# Side-chain swaps in a minibinder for a bacterial solute-binding protein

The target is a solute-binding protein family 3/N-terminal domain-containing protein from Gammaproteobacteria.

Target sequence: MRGLLLISSLILTSAPVVADTGSLRAIVSSSNAPPYALFDESGDLAGGISKDILEALASRSTLTLNFLPLPRGRVEQWLLRDEADIACFLSPAWVEQPELLAWSPSLFTTRQVIVRRSHSPSITQLTDLLGKRVGTDRGFSYPEFDAVFSQRLIIRDDAISLQSNLMRLQKQRLDAVLTVDRAYEYHQQQFNSEGLHADPLWAAPDNVYCAINPNQPELASRVQQTLQLMIDDGTIQRILLRYQPAVRKE

Starting minibinder, 89 residues: MGKPTERTIAVLDFLLKKGKIDQEKYDFQMKIYAGDDDREGLKEMLFVLFEKGVLTKDNFEELMDKYEGLETDEEIIELFDELLEKYVQ

In silico complex, binder last:
């Protein structure tokens, strides 16, 4: 009776463990106003333009998305130190050393506005604000104002939220509030705060970008290319439209 | 270099103990504020304590106005210690 069992020794060679480069550590600043970032009462990211852009980007790139809700003032250092991969709603004009970062194509434009009480005179130039107190977003950059803020010729008064700034303006604790057109329009759609008027800031509209971690050049290139495709196929525009009421073009 | 100051940690410990933040958020906040001195830490903790409902708007505005007027590190430490004594118990 034949019964020789040959047990073949399988050599378990280690398959190379490929580090998963399919993750995207994405900053959404806790200081960004609605509709760019929507945070719930627990401080968790719940919606907004930046979230939608980053989700579409990660889905198209087959990347696992991890959100990092950082204060605005921490964003650049985390990208430079390889602690995060991307942050959207930025411009080279708003960062101290833009040459150290990688950048997406321009995704959309935004216009800064200055909000005043309706019965106050229009604000059309920097000298209209000398000695005045201006509500701002914590950690946000205002290139037109940097010199006068640092010299305290105009008093910068940071707030937690645009809503808080606009309430303080109504209560005459501020003389003006700096924000962006889409954030102010969204606020008024939600709250219709009375007695306020937004003047366009005298500077040209800004291009808005994502800033990208320079320490991972292959990931950066992939992200840049995917964002360009999202611009070209109208994905970015469709995301922006989700957060606008039926608005007539100016 | 890898930690917040003791005063900043005291605020974060308090928020964790009171259930205002969970352990995951605590660990993340410890990383965010690592490397801050007490001047930067005091400013940040005023915002955090207001956001978490520990400070009223009036408390926050009064403390922030006082903070903006301080020139020396000793004054900053005194205000931070006052904050801890009054609100972080």
């Amino acid at each position: 009776m034949r019964g020789l069992l040959l047990i073949s020794s399988l050599i378990l060679t280690s398959a190379p463990v490929v580090a998963d480069t399919g993750s995207l550590r994405a900053i959404v600043s806790s200081s960004n106003a609605p509709p760019y970032a929507l945070f719930d009462e627990s401080g968790d990211l719940a919606g907004g333009i930046s979230k939608d852009i980053l989700e579409a980007l990660a889905s198209r790139s087959t990347l696992t998305l991890n959100f990092l809700p950082l204060p605005r003032g921490r964003v650049e250092q985390w990208l430079l130190r390889d602690e995060a991969d991307i942050a959207c709603f930025l411009s080279p004009a708003w960062v101290e050393q833009p040459e150290l970062l990688a950048w997406s194509p321009s995704l959309f434009t935004t216009r800064q506005v200055i909000v005043r009480r309706s019965h106050s005179p229009s604000i059309t130039q920097l000298t209209d604000l000398l000695g005045k107190r201006v509500g701002t977003d914590r950690g946000f950059s205002y290139p037109e104002f940097d010199a006068v803020f640092s010299q305290r010729l105009i008093i910068r008064d940071d707030a937690i939220s645009l809503q808080s700034n606009l309430m303080r303006l109504q209560k005459q604790r501020l003389d003006a509030v700096l924000t962006v057109d889409r954030a102010y329009e969204y606020h008024q759609q939600q709250f219709n705060s009375e007695g306020l008027h937004a003047d366009p800031l005298w500077a040209a509209p800004d291009n808005v970008y994502c800033a990208i971690n320079p320490n991972q050049p292959e990931l950066a290139s992939r992200v840049q290319q995917t964002l360009q495709l999202m611009i070209d196929d109208g994905t970015i525009q469709r995301i922006l439209l989700r957060y606008q009421p039926a608005v007539r073009k100016e | 270099m890898g930690k917040p100051t003791e005063r900043t940690i005291a605020v974060l410990d308090f928020l964790l103990k009171k259930g205002k933040i969970d352990q995951e958020k605590y660990d993340f906040q410890m990383k965010i504020y690592a490397g801050d001195d007490d001047r930067e830490g005091l400013k940040e903790m005023l915002f955090v304590l207001f956001e978490k409902g520990v400070l009223t708007k009036d408390n926050f505005e009064e403390l922030m106005d006082k903070y903006e007027g301080l020139e020396t590190d000793e004054e900053i430490i005194e205000l931070f210690d006052e904050l801890l004594e009054k609100y972080v118990q």

The binder's helix 2 covers a hydrophobic target patch formed by Leu68, Pro69, Leu70, Pro71 and Trp78, beside Arg74. Helix 3 meets target Arg74, Arg138, Ala159 and Ile160, and helix 4 reaches target Arg173.

Every structure and effect on binding described here comes from computation rather than experiment. Each candidate is built on the baseline, the best design so far, and compared with it.

## 1. Lys57Glu

Problem: What verdict does Lys57Glu earn?

Solution: Favourable; predicted binding rises sharply. On helix 4, the lysine only grazes target Met167, whereas glutamate rests against target Arg168. Removing a positive charge from beside this arginine-bearing surface probably helps. The swap joins the baseline.

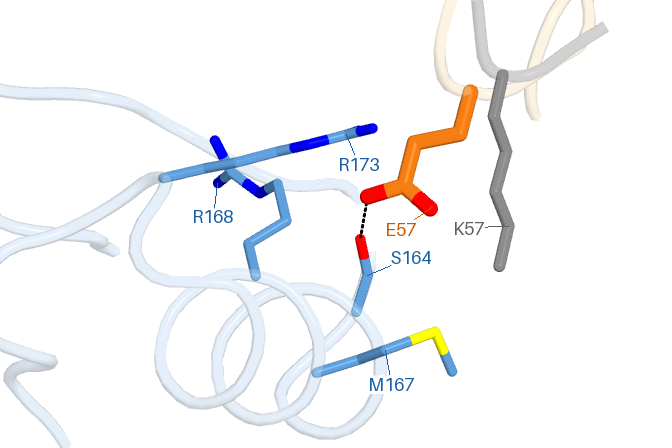
Lys57Glu, with the old side chain gray, the new one orange, and target Ser164, Met167, Arg168 and Arg173 blue. Only one of the repeated predictions is pictured each time, with dashes for its possible hydrogen bonds; the text goes by what most predictions agree on, which may be fewer bonds.

## 2. Met1Glu

Problem: Is Met1Glu an upgrade?

Solution: No, a predicted downgrade. Neither side chain at the binder's N-terminus keeps a lasting contact with the target. Binder Asp58 loses its salt bridge to target Arg173, but the contacts do not explain how the swap would cause that. Met1 stays.

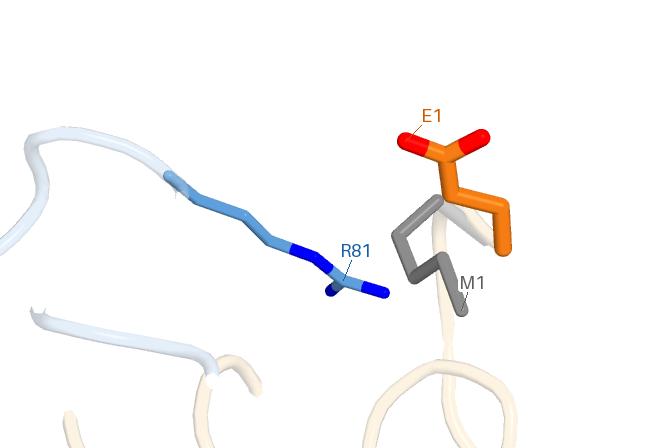
Met1Glu, shown with target Arg81.

## 3. Met64Lys

Problem: Could Met64Lys cost the binder some grip?

Solution: No, the modelled grip tightens. Methionine at this helix 4 position has no regular partner on the target. Lysine forms a salt bridge with target Asp157 and a hydrogen bond to the backbone of target Asp158. Here these seem to outweigh the nearby positive charge of target Arg168. Lys64 is carried forward.

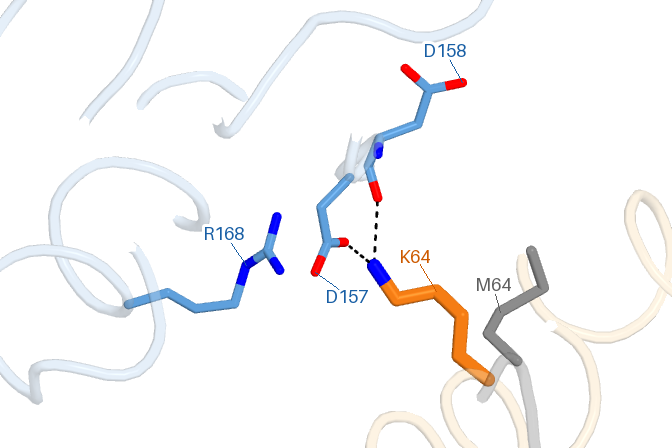
Met64Lys with target Asp157, Asp158 and Arg168.

## 4. Glu40Tyr and Glu61Tyr

Problem: Could Glu40Tyr with Glu61Tyr boost affinity?

Solution: No, predicted binding stays level. Position 40 on helix 3 loses a faint contact with target Arg74. On helix 4, Tyr61 gives up a salt bridge to target Arg168, lies against target Ala159, Ile160 and Arg168, and hydrogen-bonds to the target's Ser164 and Ile160 backbone. Binder Glu57 and Phe60 also gain contacts, yet the gains may only offset the lost charge pairing. Neither swap is kept.

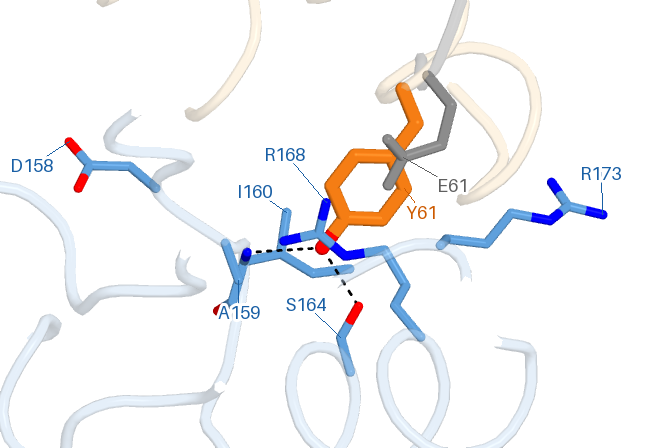
Glu61Tyr with target Ala159, Ile160, Ser164 and Arg168.

## 5. Phe28Val and Phe47Ser

Problem: Is the candidate with Phe28Val and Phe47Ser stronger or weaker than the baseline?

Solution: Much weaker, by prediction. Phe28 on helix 2 nestles against target Leu68, Pro69, Leu70 and Trp78, all lost with the shorter valine. Phe47 on helix 3 spans target Arg138, Asp158, Ala159 and Ile160, while serine offers only a hydrogen bond to Arg138. Lost aromatic packing is the likely cause, though the blame cannot be divided between the swaps. Both rings stay.

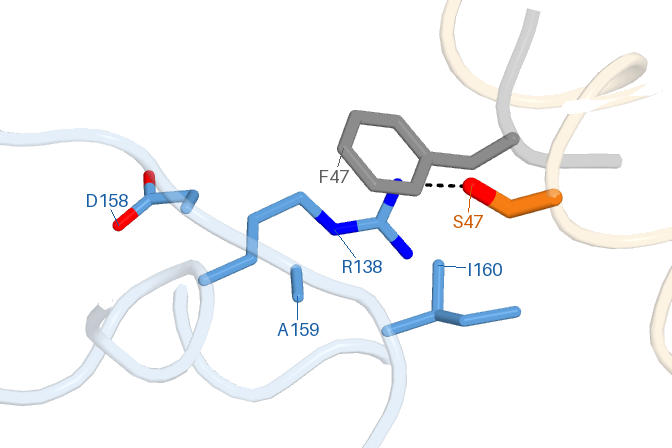
Phe47Ser with target Arg138, Asp158, Ala159 and Ile160.

## 6. Phe50Tyr and Glu61Gln

Problem: What is the verdict on Phe50Tyr with Glu61Gln?

Solution: Neutral; computed binding is flat. Either ring at position 50 on helix 3 leans on target Ile160. Gln61 trades the salt bridge with target Arg168 for packing against target Arg173, suggesting that this bridge is replaceable. The baseline stands.

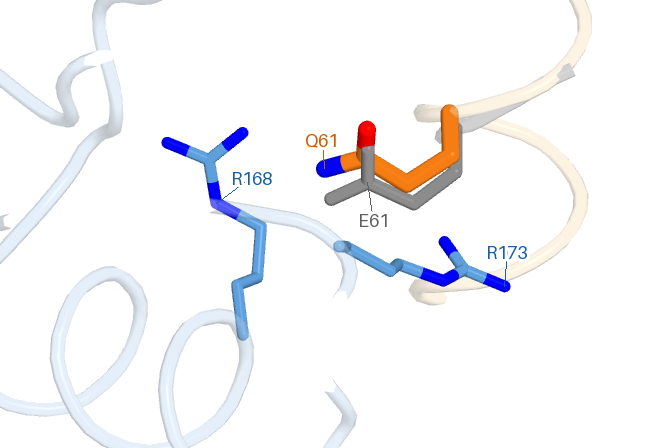
Glu61Gln with target Arg168 and Arg173.

## 7. Glu40Gln

Problem: Is Glu40Gln an upgrade?

Solution: No, more of a sidegrade in the predictions. Both side chains merely brush target Arg74, so the charge probably contributes little here. Glu40 remains.

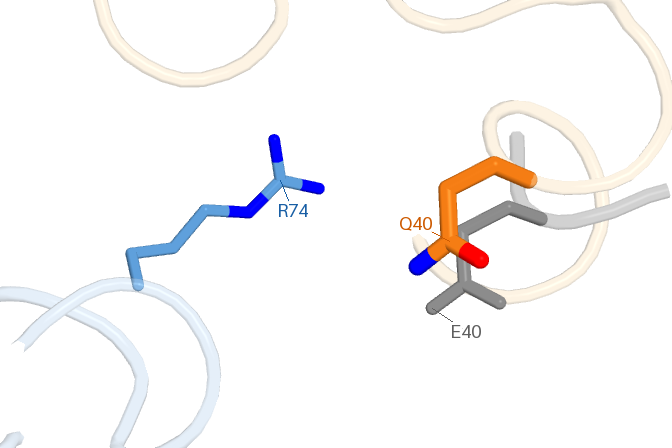
Glu40Gln with target Arg74.

## 8. Glu44Gln and Glu61Asp

Problem: Could Glu44Gln with Glu61Asp loosen the binder's grip?

Solution: No, the expected grip is much as before. On helix 3, Glu44 forms salt bridges with target Arg74 and Arg138, whereas glutamine only hydrogen-bonds to Arg138. Binder Tyr33 also leaves target Arg74. Meanwhile, Asp61 keeps the bridge to target Arg168 and adds target Arg173, which may compensate. Neither swap is adopted.

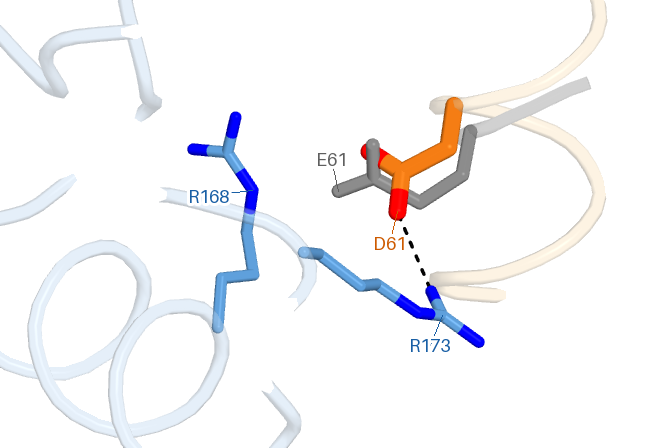
Glu61Asp with target Arg168 and Arg173.

## 9. Glu40Ile and Lys64Ser

Problem: Could Glu40Ile with Lys64Ser raise affinity?

Solution: No, the pair is predicted to reduce it. Ile40 skims target Arg74 as glutamate does. The short Ser64 loses lysine's links to target Asp157 and Asp158, and binder Glu61 loses its bridge to target Arg168. These losses point to position 64, but the candidate does not isolate it. The baseline is unchanged.

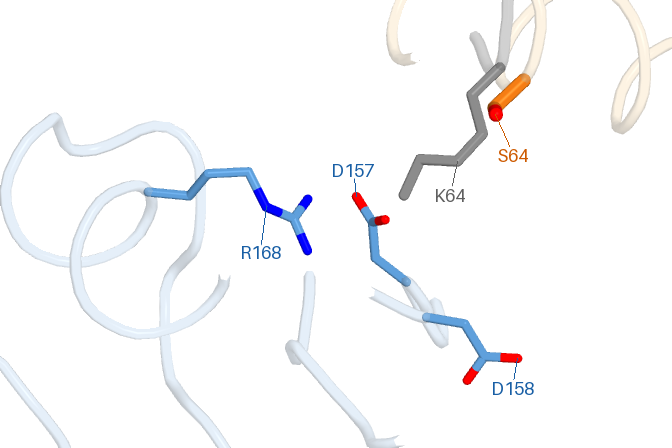
Lys64Ser with target Asp157, Asp158 and Arg168.

## 10. Phe47Asp

Problem: Does Phe47Asp make a stronger or weaker binder?

Solution: Weaker, as modelled. Aspartate forms a salt bridge with target Arg138 and still touches target Ile160, but gives up target Asp158 and Ala159. Binder Lys43 now brings a like charge against target Arg138, and binder Tyr33 loses target Arg74. A charge pair appears to be a poor substitute for the ring's broad surface. Phe47 stays.

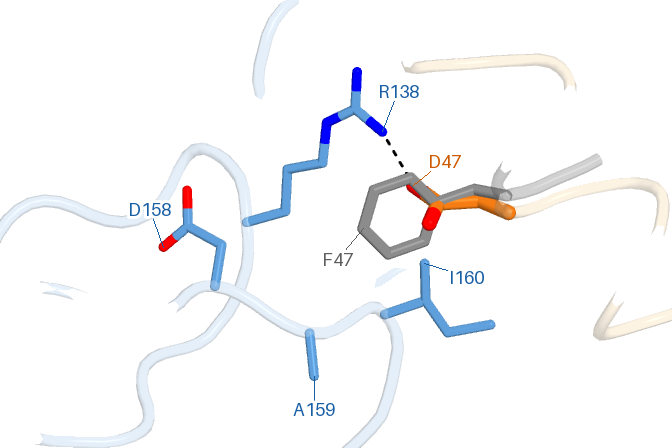
Phe47Asp with target Arg138, Asp158, Ala159 and Ile160.

## 11. Phe47Ile

Problem: What verdict would you give Phe47Ile?

Solution: Unfavourable; predicted binding goes down. Isoleucine retains target Arg138 and Ile160 but misses Asp158 and Ala159. A new contact between binder Phe60 and target Ile160 does not make up the difference. Hydrophobicity alone seems insufficient without the reach of a flat ring, and the swap is dropped.

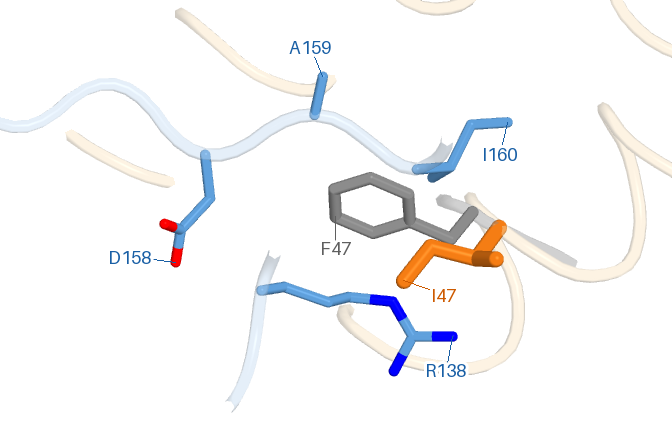
Phe47Ile with target Arg138, Asp158, Ala159 and Ile160.

## 12. Lys64Leu

Problem: Is Lys64Leu an upgrade?

Solution: No, a computed downgrade. Leucine can neither pair with target Asp157 nor donate a side-chain hydrogen bond to the target's Asp158 backbone, and it finds no lasting contact instead. This suggests that lysine's charged tip is useful in this baseline, which keeps it.

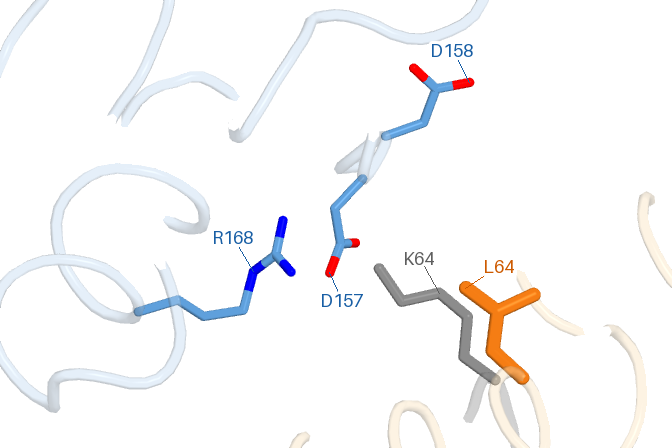
Lys64Leu with target Asp157, Asp158 and Arg168.

## 13. Glu57Leu

Problem: Could Glu57Leu cost the binder some grip?

Solution: No, the predicted grip holds. In the current baseline, Glu57 forms a salt bridge with target Lys171, while leucine only grazes target Ser164 and Met167. The earlier gain at this position therefore probably owes more to removing lysine than to adding an acid. Glu57 remains.

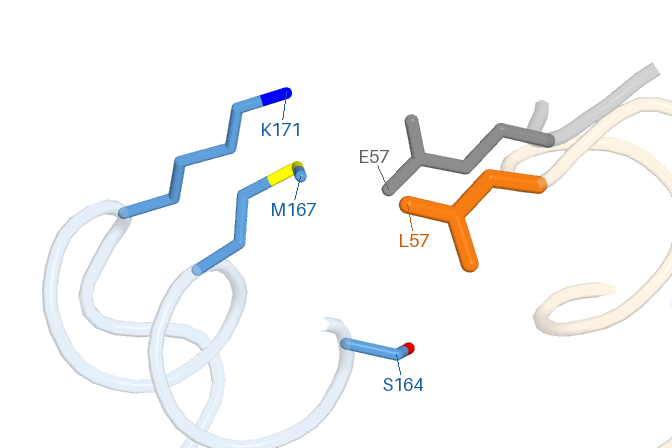
Glu57Leu with target Ser164, Met167 and Lys171.

## 14. Tyr33Glu and Glu61Gln

Problem: Could Tyr33Glu with Glu61Gln boost affinity?

Solution: No, binding is expected to fall. On helix 2, Glu33 replaces tyrosine's packing against target Arg74 with a salt bridge, but binder Glu44 loses its own bridge to that arginine. The acids may be competing. Gln61 also gives up the bridge to target Arg168, so either swap could contribute. Both are set aside.

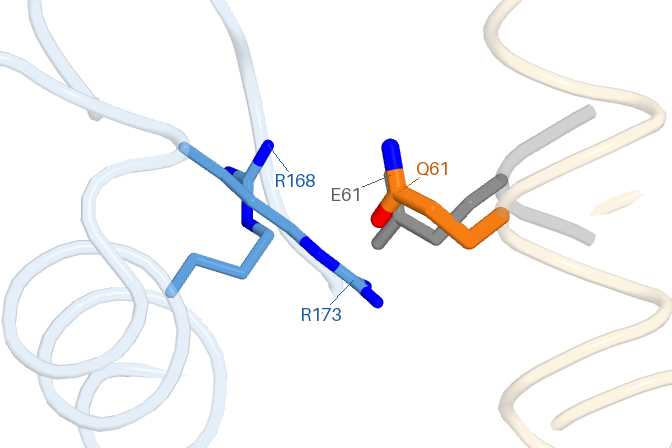
Glu61Gln with target Arg168 and Arg173.

## 15. Glu44Asp and Asn59Gln

Problem: Is the candidate with Glu44Asp and Asn59Gln stronger or weaker than the baseline?

Solution: Neither; it is predicted to be about on par. The shorter acid still bridges to target Arg74 and Arg138, although binder Tyr33 slips off target Arg74. Position 59 on helix 4 has no settled target contact either way. Preserved charge pairing plausibly explains the tie, and the baseline stands.

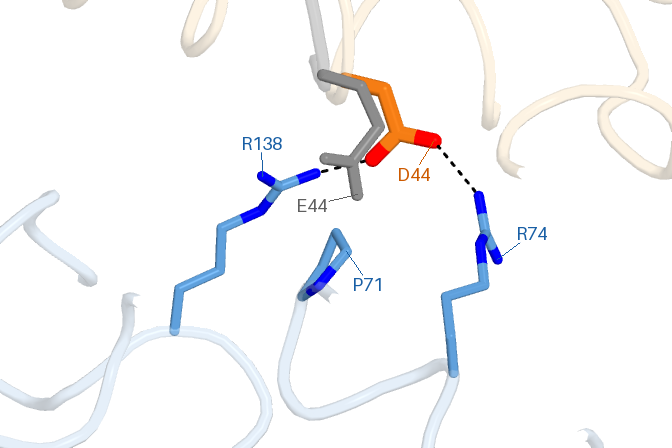
Glu44Asp with target Pro71, Arg74 and Arg138.

## 16. Glu51Tyr and Lys64Arg

Problem: What is the verdict on Glu51Tyr with Lys64Arg?

Solution: Unfavourable; modelled binding drops. Tyr51 on helix 3 rests on target Ile160, as glutamate does. Arg64 repeats lysine's bonds to target Asp157 and Asp158 and its closeness to target Arg168. The contacts leave the decline unexplained, and neither swap is kept.

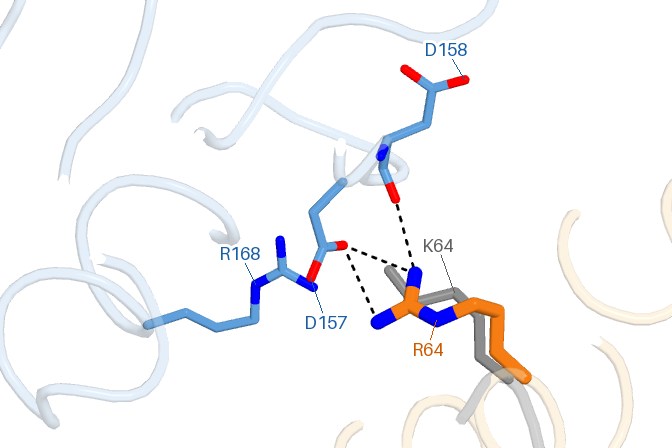
Lys64Arg with target Asp157, Asp158 and Arg168.

## 17. Phe50Met and Glu68Arg

Problem: Is Phe50Met with Glu68Arg an upgrade?

Solution: Yes, a predicted upgrade. Met50 preserves the contact with target Ile160, which binder Phe60 now joins. On helix 4, position 68 exchanges one like-charged neighbour, target Asp157, for another, target Arg133. Binder Asp65 gains a salt bridge to that arginine, though it also nears target Asp157. The benefit may come through these neighbouring binder residues, and neither swap can be credited alone. Both enter the baseline.

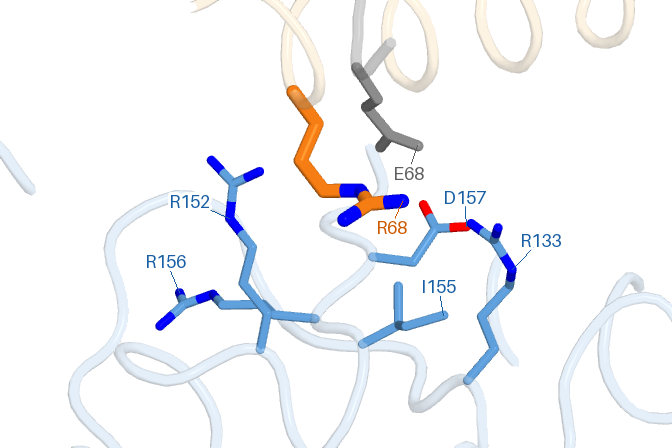
Glu68Arg with target Arg133, Arg152, Ile155, Arg156 and Asp157.

## 18. Met50Ala and Lys64Ser

Problem: Could Met50Ala with Lys64Ser loosen the binder's grip?

Solution: No, the computed grip is about the same. Ala50 scarcely reaches target Ile160, and Ser64 loses the bonds to target Asp157 and Asp158 while removing a like charge near target Arg168. The contacts do not account for the tie, which suggests that the value of Lys64 depends on its surroundings. Neither swap is carried forward.

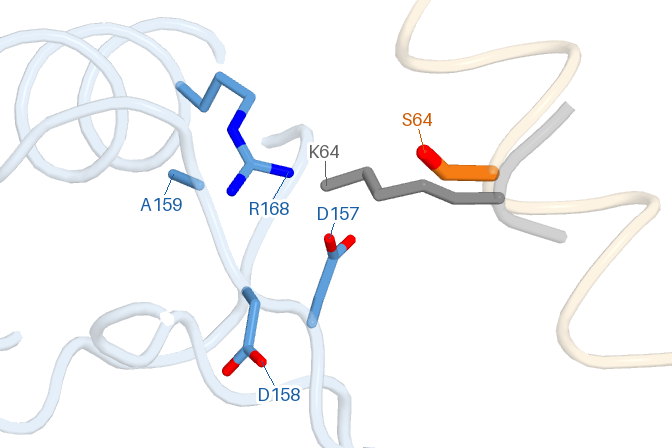
Lys64Ser with target Asp157, Asp158, Ala159 and Arg168.

## What the target wants from a binder

The best design overall carries Phe50Met, Lys57Glu, Met64Lys and Glu68Arg. It is predicted to bind far better than the start, and its interface is modelled with confidence.

Final sequence: MGKPTERTIAVLDFLLKKGKIDQEKYDFQMKIYAGDDDREGLKEMLFVLMEKGVLTEDNFEELKDKYRGLETDEEIIELFDELLEKYVQ

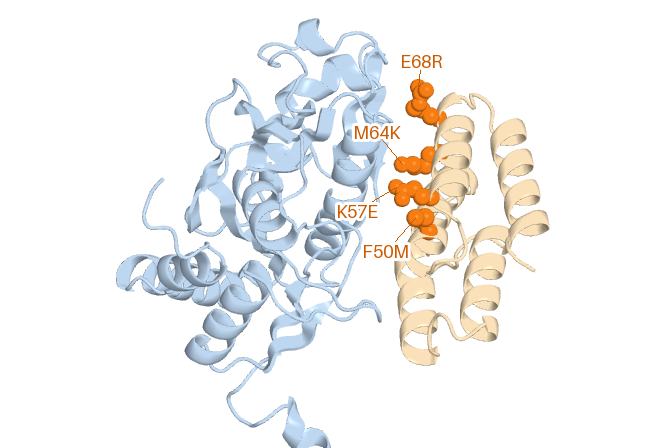
The final complex, with the target pale blue, the binder pale orange and side chains that differ from the start as orange spheres.

The predictions favour aromatic anchors: binder Phe47 across target Arg138 and Asp158 to Ile160, and binder Phe28 on the patch around target Leu70 and Trp78. The case for Phe47 is firmer, since Phe28 is never changed alone. Binder Met50, Glu51 and Phe60 complete the packing around target Ile160.

Around these anchors, binder acids meet target arginines: Asp36, Glu40 and Glu44 pair with Arg74, Glu44 and Glu51 with Arg138, Asp58 and Glu61 with Arg173, Glu61 with Arg168, and Asp65 with Arg133. Binder positions 40, 44 and 61 nonetheless accept some substitutions with little predicted change.

On helix 4, the predictions favour glutamate or leucine at 57, and lysine at 64 facing target Asp157, although serine there ties when paired with Ala50. Binder Arg68 is supported only as part of the joint swap with Met50. The changes to avoid are lysine at 57, smaller non-aromatic residues at 47, leucine at 64 and, for unclear reasons, glutamate at 1.